The starting design was an 85-residue minibinder directed at the UPF0301 protein HUU28_01600 from Planctomycetota. All structures and binding effects described here were computed, not measured.

Target sequence: MAHELIVTPGVFLAAAPDLLDPNFMHSVVLLCSHSEEGAYGLVLNRASNFRAREVLGSHDTLSRSTLRVYVGGPVSLDTLQILHRAPDVIQGGLPLVPGLWIGGELDDIGRLCVDDPTRAERDVRLYLGYSGWGAGQLEGELSSGSWLPAPGKLERIFQFDTERLWRDVITDLGPEFRPLAFEPPEPEWN

Starting binder sequence: NQRDEIRSSIRKLFRRKLREKYGDEGDEIFDAMESRFPDDDDDDGDDEYFAAMSLFFVEFGDDYSPDSMLATFEAAILLARRRRR

The predicted pose of the binder on its target:
Amino acid sequence: MAHELIVTPGVFLAAAPDLLDPNFMHSVVLLCSHSEEGAYGLVLNRASNFRAREVLGSHDTLSRSTLRVYVGGPVSLDTLQILHRAPDVIQGGLPLVPGLWIGGELDDIGRLCVDDPTRAERDVRLYLGYSGWGAGQLEGELSSGSWLPAPGKLERIFQFDTERLWRDVITDLGPEFRPLAFEPPEPEWN
Amino acid sequence: NQRDEIRSSIRKLFRRKLREKYGDEGDEIFDAMESRFPDDDDDDGDDEYFAAMSLFFVEFGDDYSPDSMLATFEAAILLARRRRR
Repeated sequence: MAHELIVTPGVFLAAAPDLLDPNFMHSVVLLCSHSEEGAYGLVLNRASNFRAREVLGSHDTLSRSTLRVYVGGPVSLDTLQILHRAPDVIQGGLPLVPGLWIGGELDDIGRLCVDDPTRAERDVRLYLGYSGWGAGQLEGELSSGSWLPAPGKLERIFQFDTERLWRDVITDLGPEFRPLAFEPPEPEWN
Repeated sequence: NQRDEIRSSIRKLFRRKLREKYGDEGDEIFDAMESRFPDDDDDDGDDEYFAAMSLFFVEFGDDYSPDSMLATFEAAILLARRRRR
């Protein structure tokens, strides 16, 4: 059972199985900000079919980058959000939790993609758009059971197999949550 | 600026995905979307049109026939107008 986890930046919000909003069904959201004014997060497991070179074609080095682009949420889809764990080479962002930064200089990310593309793929995530909650909204959705709070883990944030992420996070919560992890893939399926 | 570039890239990519999926009908769908949803008001920086597109970036699903894609996109616009997050 998800016990009384304090919902602060760095916590995961796993979509409850009955959350059928297509932006969030089976999603894991990384909470990046939570205050009286609202909340901000990034959906970790909606990988798009786009690469950085297709989205950032005018940037000197990112125009050649094969980094995958994720959909962080439907708000401001034309804005780029960044998570990374490479502070030795990427400057300009803010620490979110130990070992994790949000934001960063695109020139530094592009240089990393050229110099060490395997590390870029491992340690950098690019998102279009984000997820937002107004004042009191996340608290209400938590009370109604729309989100299952879970401890954040760097290994999950940078997990290559994002298609399994939701089940992995649900299973991490404990044995009483395992039946939730085996829901059918689609409501209309079968 | 960067946002304008990203918007332009998203349009090109979405048109390409429609054409890959539906051929010439994909171009017709894209043109219909562009002509039916010419909202120039974007006071809060949110764009319902692009939010609706984002539902298709991950899964350009095999569940949508060419005949139903425009109607499905219209439904996605309505969902984007009512989205709570």

Binder helix 1 lay along target F50, E54 to S58 and L77 to T79, forming salt bridges to target E54 and D78. Helix 3 covered target P22, N23, F50, V71, P74 and L77, while helix 4 touched target P22. The binder's C-terminal arginines reached target D21 and E141 and the aromatic residues F24, W133 and W147.

## Step 1: L79W

The predicted effect of L79W on binding was strongly unfavorable. In helix 4, binder L79 had rested against target P22, whereas the variant could not be placed reliably on the target. The indole may have been too bulky for this position.

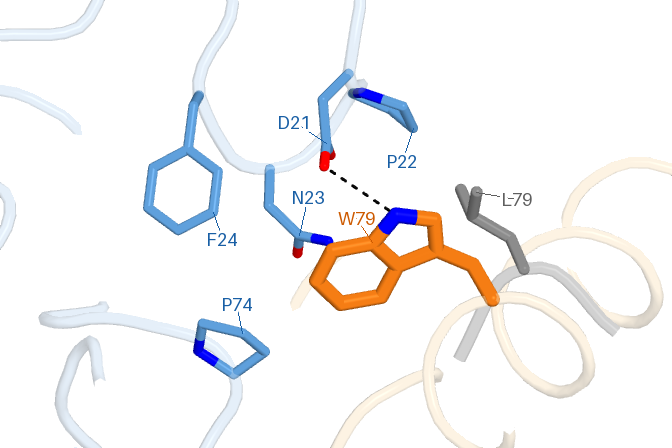
L79W is shown near target D21, P22 and N23, with the old side chain gray, the new one orange and target residues blue. Dashes in these pictures mark polar contacts in a single prediction; some don't hold up in repeat predictions, and the text doesn't count them.

## Step 2: S9G+D46L+F57M

The binder bearing S9G+D46L+F57M was predicted to engage the target far less tightly than the running best. Binder S9 had hydrogen-bonded to the target V55 backbone, F57 had packed against target F50, V71 and L77, and D46 had no persistent contact. No dependable complex emerged. Glycine may have destabilized helix 1, but the changes were not separated.

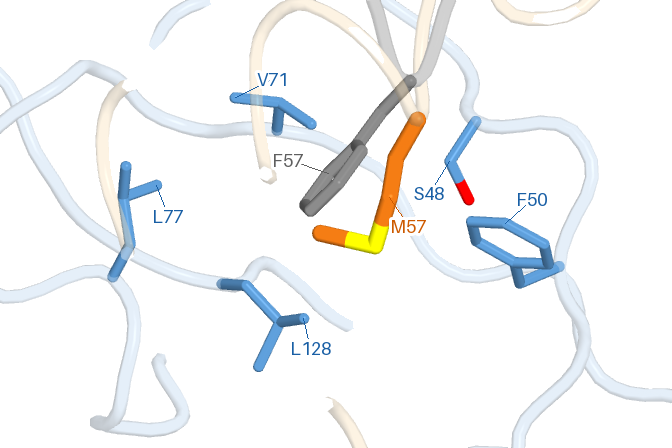
F57M is shown with target F50, V71 and L77.

## Step 3: I6R+R84H+R85Y

Modeling suggested that, upon I6R+R84H+R85Y, the binder lost much of its affinity. Binder I6 had contacted target V55, L56 and D78. Both terminal arginines had paired with target E141, and R85 also with target D21. The variant's position was uncertain, plausibly because it gave up these salt bridges while putting a charge on a partly hydrophobic patch.

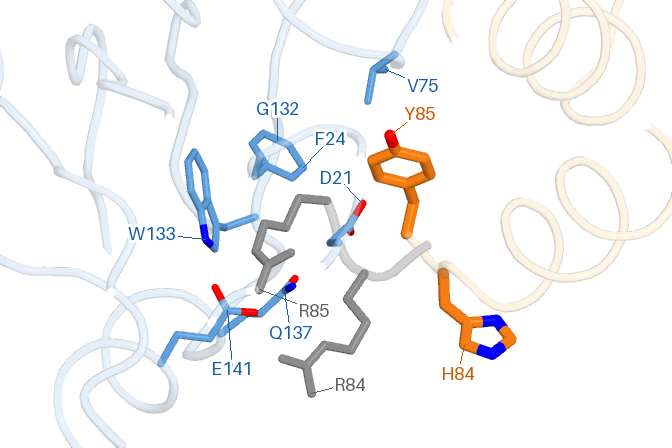
R84H and R85Y, overlaid on the earlier pose, are shown with target D21, F24, W133 and E141.

## Step 4: L13V

L13V had a markedly unfavorable computed effect on binding. Binder L13, in helix 1, had leaned on target F50 and E54, and the variant found no well-defined binding mode. The shorter, β-branched valine may have fitted poorly among the neighbors it had in this design.

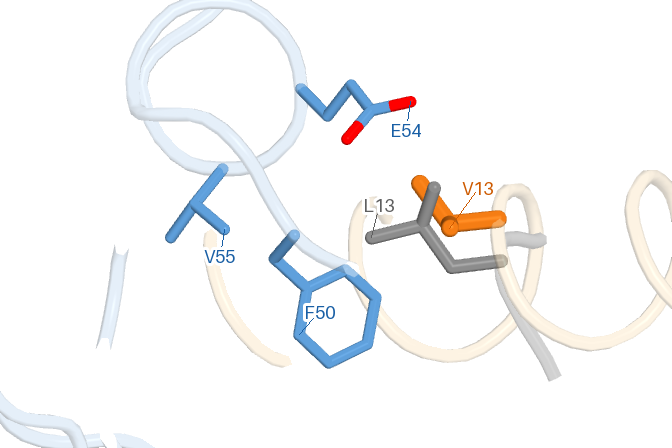
L13V is shown with target F50, E54 and V55.

## Step 5: E5L+I10M+A51Y

With E5L+I10M+A51Y, the binder was expected to hold the target much less tightly than the running best. Binder E5 had hydrogen-bonded to target G57 and S58, I10 had touched target L77, and A51 had sat against target P74. The complex could not be modeled with confidence. Leucine lacks glutamate's hydrogen-bonding group, and tyrosine may have crowded the proline.

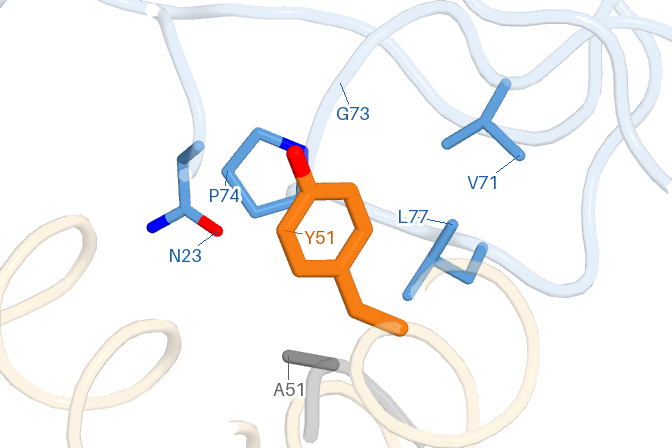
A51Y is shown with target V71, G73, P74 and L77.

## Step 6: E5I+L79I+R85L

Modeling indicated a large loss of affinity upon E5I+L79I+R85L, and gave no trustworthy placement. Aliphatic side chains could reproduce neither the hydrogen bonds of binder E5 to target G57 and S58 nor the salt bridges of R85 to target D21 and E141. Those losses could explain the result, as could altered packing of position 79 against target P22.

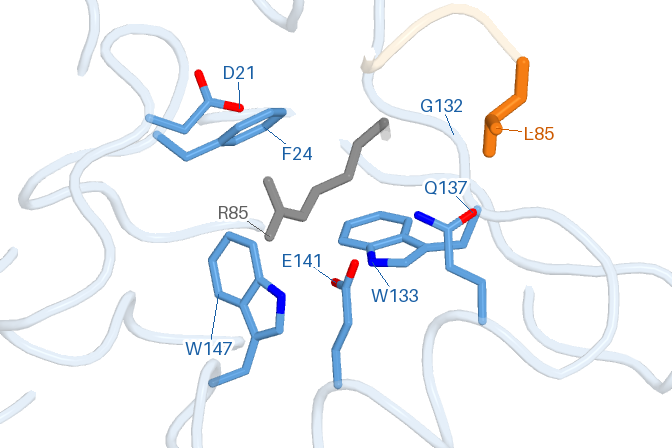
R85L, overlaid on the earlier pose, is shown with target D21, F24, W133, E141 and W147.

## Step 7: L55H

The predicted effect of L55H was highly unfavorable for binding. Binder L55, in helix 3, had nestled against target P22 and N23; with histidine, the binding mode was unresolved. A flat, polar ring was probably a poor substitute for leucine against the proline.

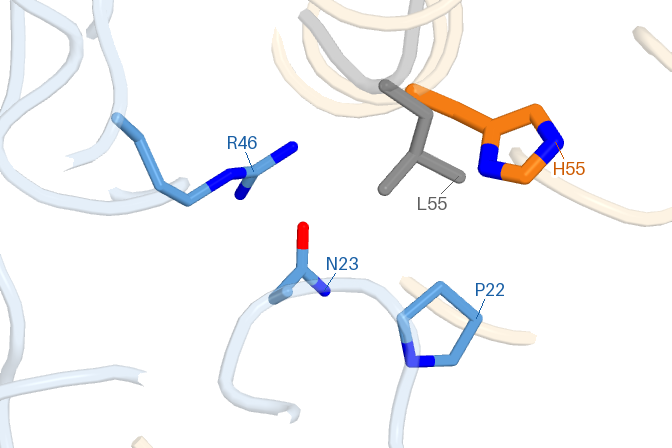
L55H is shown with target P22, N23 and R46.

## Step 8: I10L

The binder bearing I10L was predicted to engage the target more tightly than the running best, and replaced it. Like isoleucine, binder L10 packed against target L77. Elsewhere, binder I6 moved from target V55 to L128, K17 reached target N49, and V58 met target V71, although the hydrogen bonds from binder S9 to target V55 and binder S54 to target R46 disappeared. Leucine's different branching and greater helix propensity may have let helix 1 settle better.

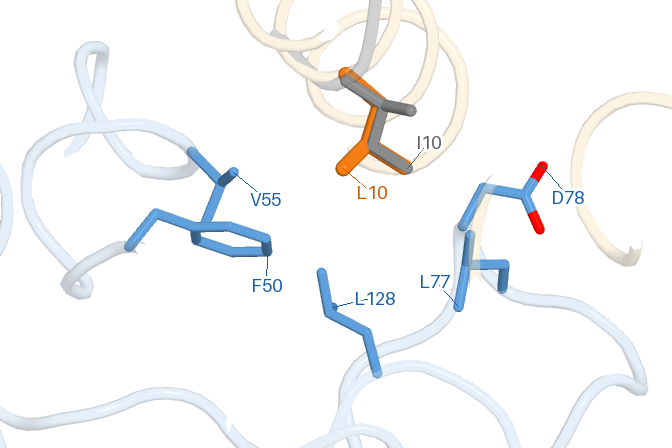
I10L is shown with target F50, V55, L77 and L128.

## Step 9: I6R+L13Y+A51L

Modeling suggested that affinity fell sharply upon I6R+L13Y+A51L. In the running best, binder I6 contacted target L56, D78 and L128, L13 contacted target F50, and A51 contacted target P74. The variant had no reliable docked structure. All three replacements were larger, so crowding was a plausible cause, though none could be singled out.

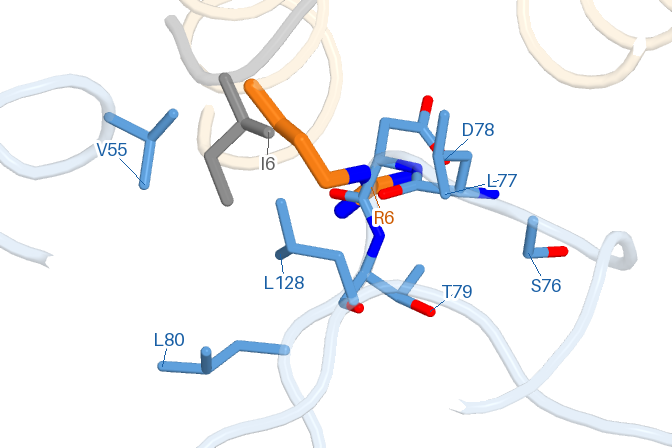
I6R, overlaid on the earlier pose, is shown with target V55, L77, D78 and L128.

## Step 10: L55A

L55A was computed to be very unfavorable for binding. Where leucine had packed against target P22 and N23, alanine only grazed them and target R46. Binder S54 gained hydrogen bonds to target N23 and R46, while K17 lost its packing on target N49. The new polar contacts apparently could not compensate for the missing nonpolar bulk.

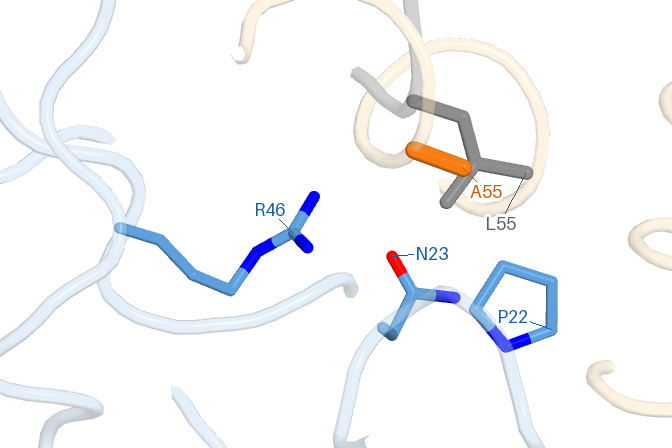
L55A is shown with target P22, N23 and R46.

## Step 11: V58Y

The binder bearing V58Y was expected to bind about as tightly as the running best, and the change was not kept. In the loop after helix 3, tyrosine preserved valine's packing against target R46 and V71 and added hydrogen bonds to target R46 and the P22 backbone. These may only have repaid the cost of stripping water from the polar groups.

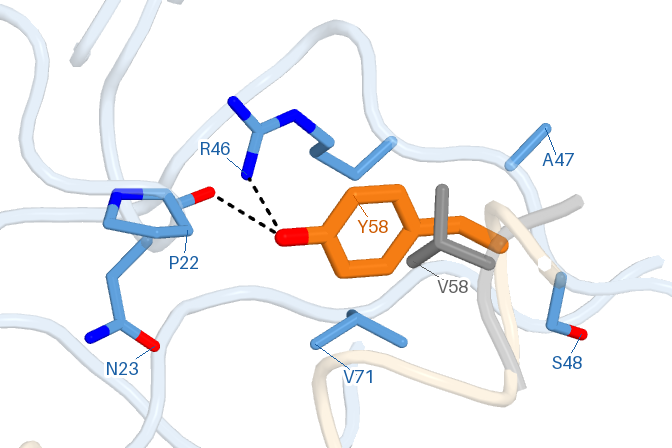
V58Y is shown with target P22, R46 and V71.

## Step 12: L13V+K17T+F57L

Modeling suggested that, upon L13V+K17T+F57L, the binder gained affinity, and it became the running best. Binder V13 still touched target F50. T17 hydrogen-bonded to target N49, giving up lysine's packing and its bond to that residue's backbone. L57 kept the contact with target F50 and a backbone hydrogen bond to target N49, but no longer reached target L77. Binder L10 now also met target F50, and E59 gained a backbone hydrogen bond to target A47 and a salt bridge to target R68.

The three smaller side chains may together have allowed a closer fit. Since L13V alone had been damaging in step 4, its effect seemed to depend on the accompanying changes, I10L included.

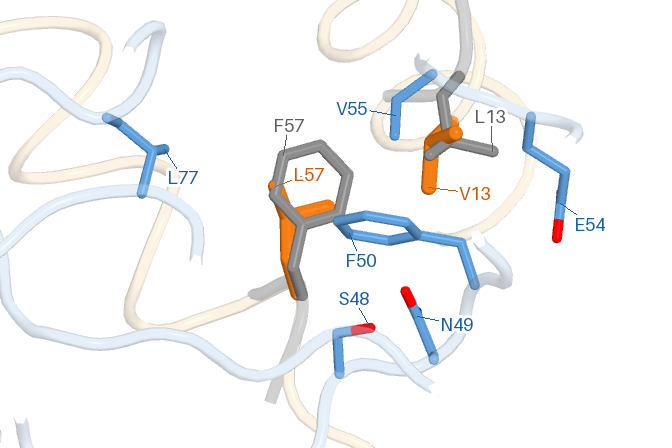
F57L and L13V are shown with target N49, F50, E54 and L77.

## Step 13: L55N

The predicted effect of L55N on binding was unfavorable. Asparagine still touched target P22 and formed hydrogen bonds to target N23 and R46, while binder R85 lost its backbone hydrogen bond to target G132. As with histidine and alanine, the result suggested that leucine's nonpolar surface was hard to replace.

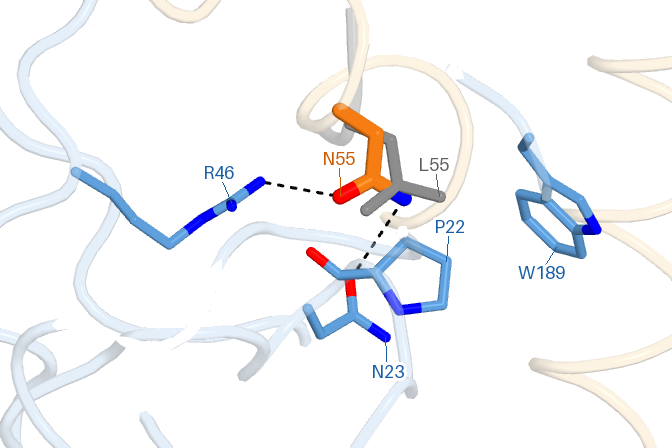
L55N is shown with target P22, N23 and R46.

## Step 14: Y64A

With Y64A, the binder was predicted to engage the target less tightly than the running best. Neither residue at this loop position made a lasting target contact, so the contacts did not explain the loss. Tyrosine may have helped shape the binder's own loop.

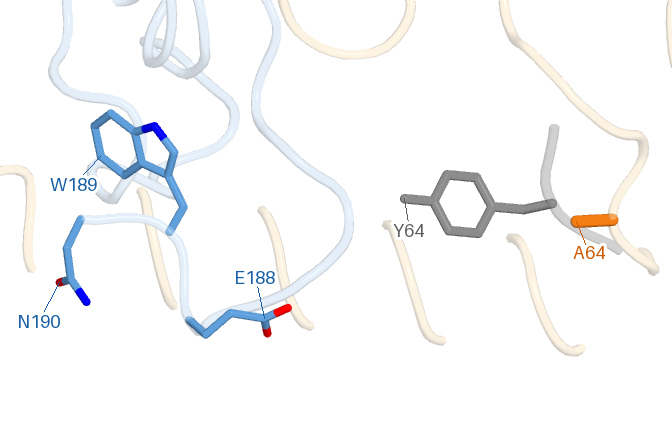
Y64A is shown with target E188, W189 and N190.

## Step 15: A51V+S54A+L55N

Modeling pointed to reduced affinity upon A51V+S54A+L55N. In helix 3, binder V51 added target L77 to the existing P74 contact, and A54 added target V71 to the L77 contact. N55 exchanged packing on target P22 and N23 for hydrogen bonds to target N23 and R46. Binder L10 lost target L77, and E59 lost target A47 and R68. Because L55N was unfavorable alone, the other two changes could not be judged individually.

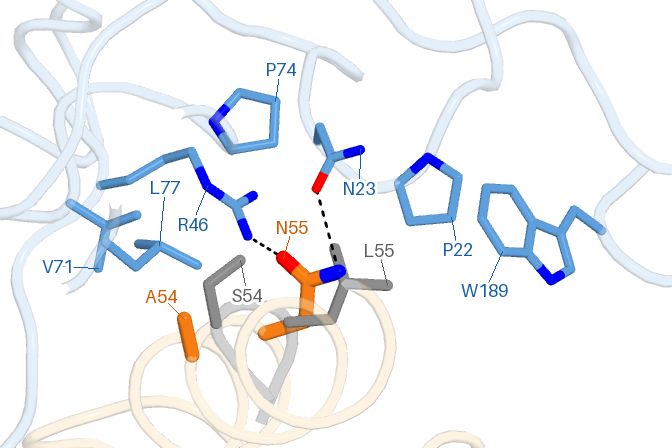
L55N and S54A are shown with target N23, R46, V71 and L77.

## Step 16: L55N+T72V+L79W

L55N+T72V+L79W had a strongly unfavorable predicted effect on binding. Binder N55 behaved as in step 13, and position 72 stayed clear of the target. W79 hydrogen-bonded to target D21 but lost leucine's contact with target P22. Binder S54 gained target V71, whereas F60 lost target E163 and R85 lost target G132 and W147. Tryptophan may have displaced the C-terminal tail, compounding the cost of L55N.

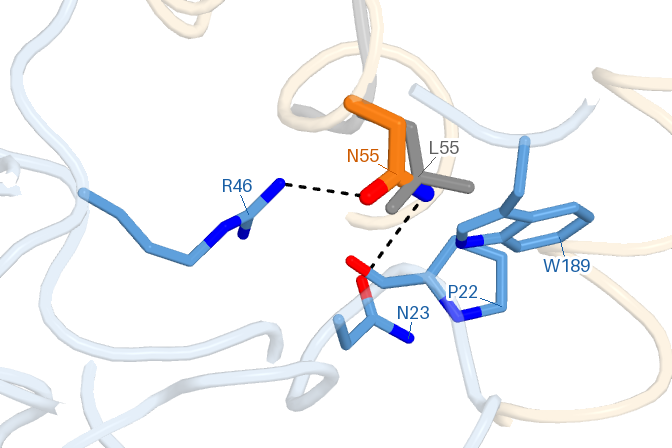
L55N is shown with target P22, N23 and R46.

## The resulting design

The overall best design came from step 12 and carried I10L+L13V+K17T+F57L. Its interface was modeled with confidence, and it was predicted to bind far better than the starting design.

Final binder sequence: NQRDEIRSSLRKVFRRTLREKYGDEGDEIFDAMESRFPDDDDDDGDDEYFAAMSLFLVEFGDDYSPDSMLATFEAAILLARRRRR

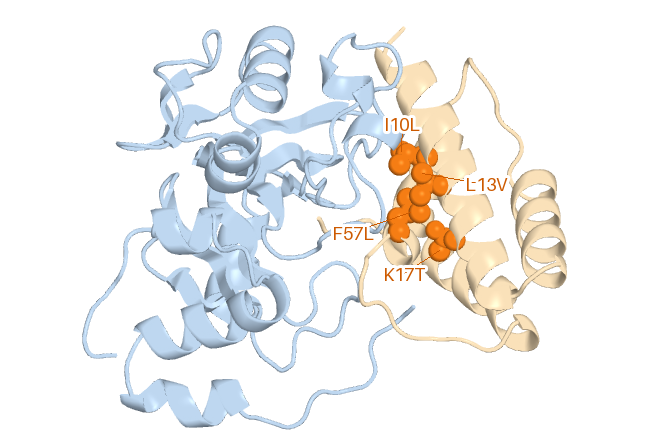
The whole final complex is shown with the target pale blue, the binder pale orange and the changed side chains as orange spheres.

The predictions favored medium-sized aliphatic side chains over the hydrophobic patch of target F50, L77 and L128. Binder I6, L10, V13 and L57 supplied these, with valine at 13 favored only in combination. Beside target P22, leucine was preferred at binder positions 55 and 79. Histidine, alanine and asparagine at 55, and tryptophan at 79, all lowered predicted affinity.

Around this core, the favored design placed arginines against acidic target residues: binder R3 and R7 at D78, R16 at E54, and R84 and R85 at E141, with R85 also meeting target D21 and the aromatic cluster. Binder E5 hydrogen-bonded to target G57 and S58, T17 to target N49, and E59 paired with target R68. These roles rested on modeled contacts and combined changes rather than isolated tests. Overall, the predictions favored keeping these polar partners and binder Y64, and avoiding combinations that enlarged positions 6, 13 and 51 or traded nonpolar packing for extra hydrogen bonds.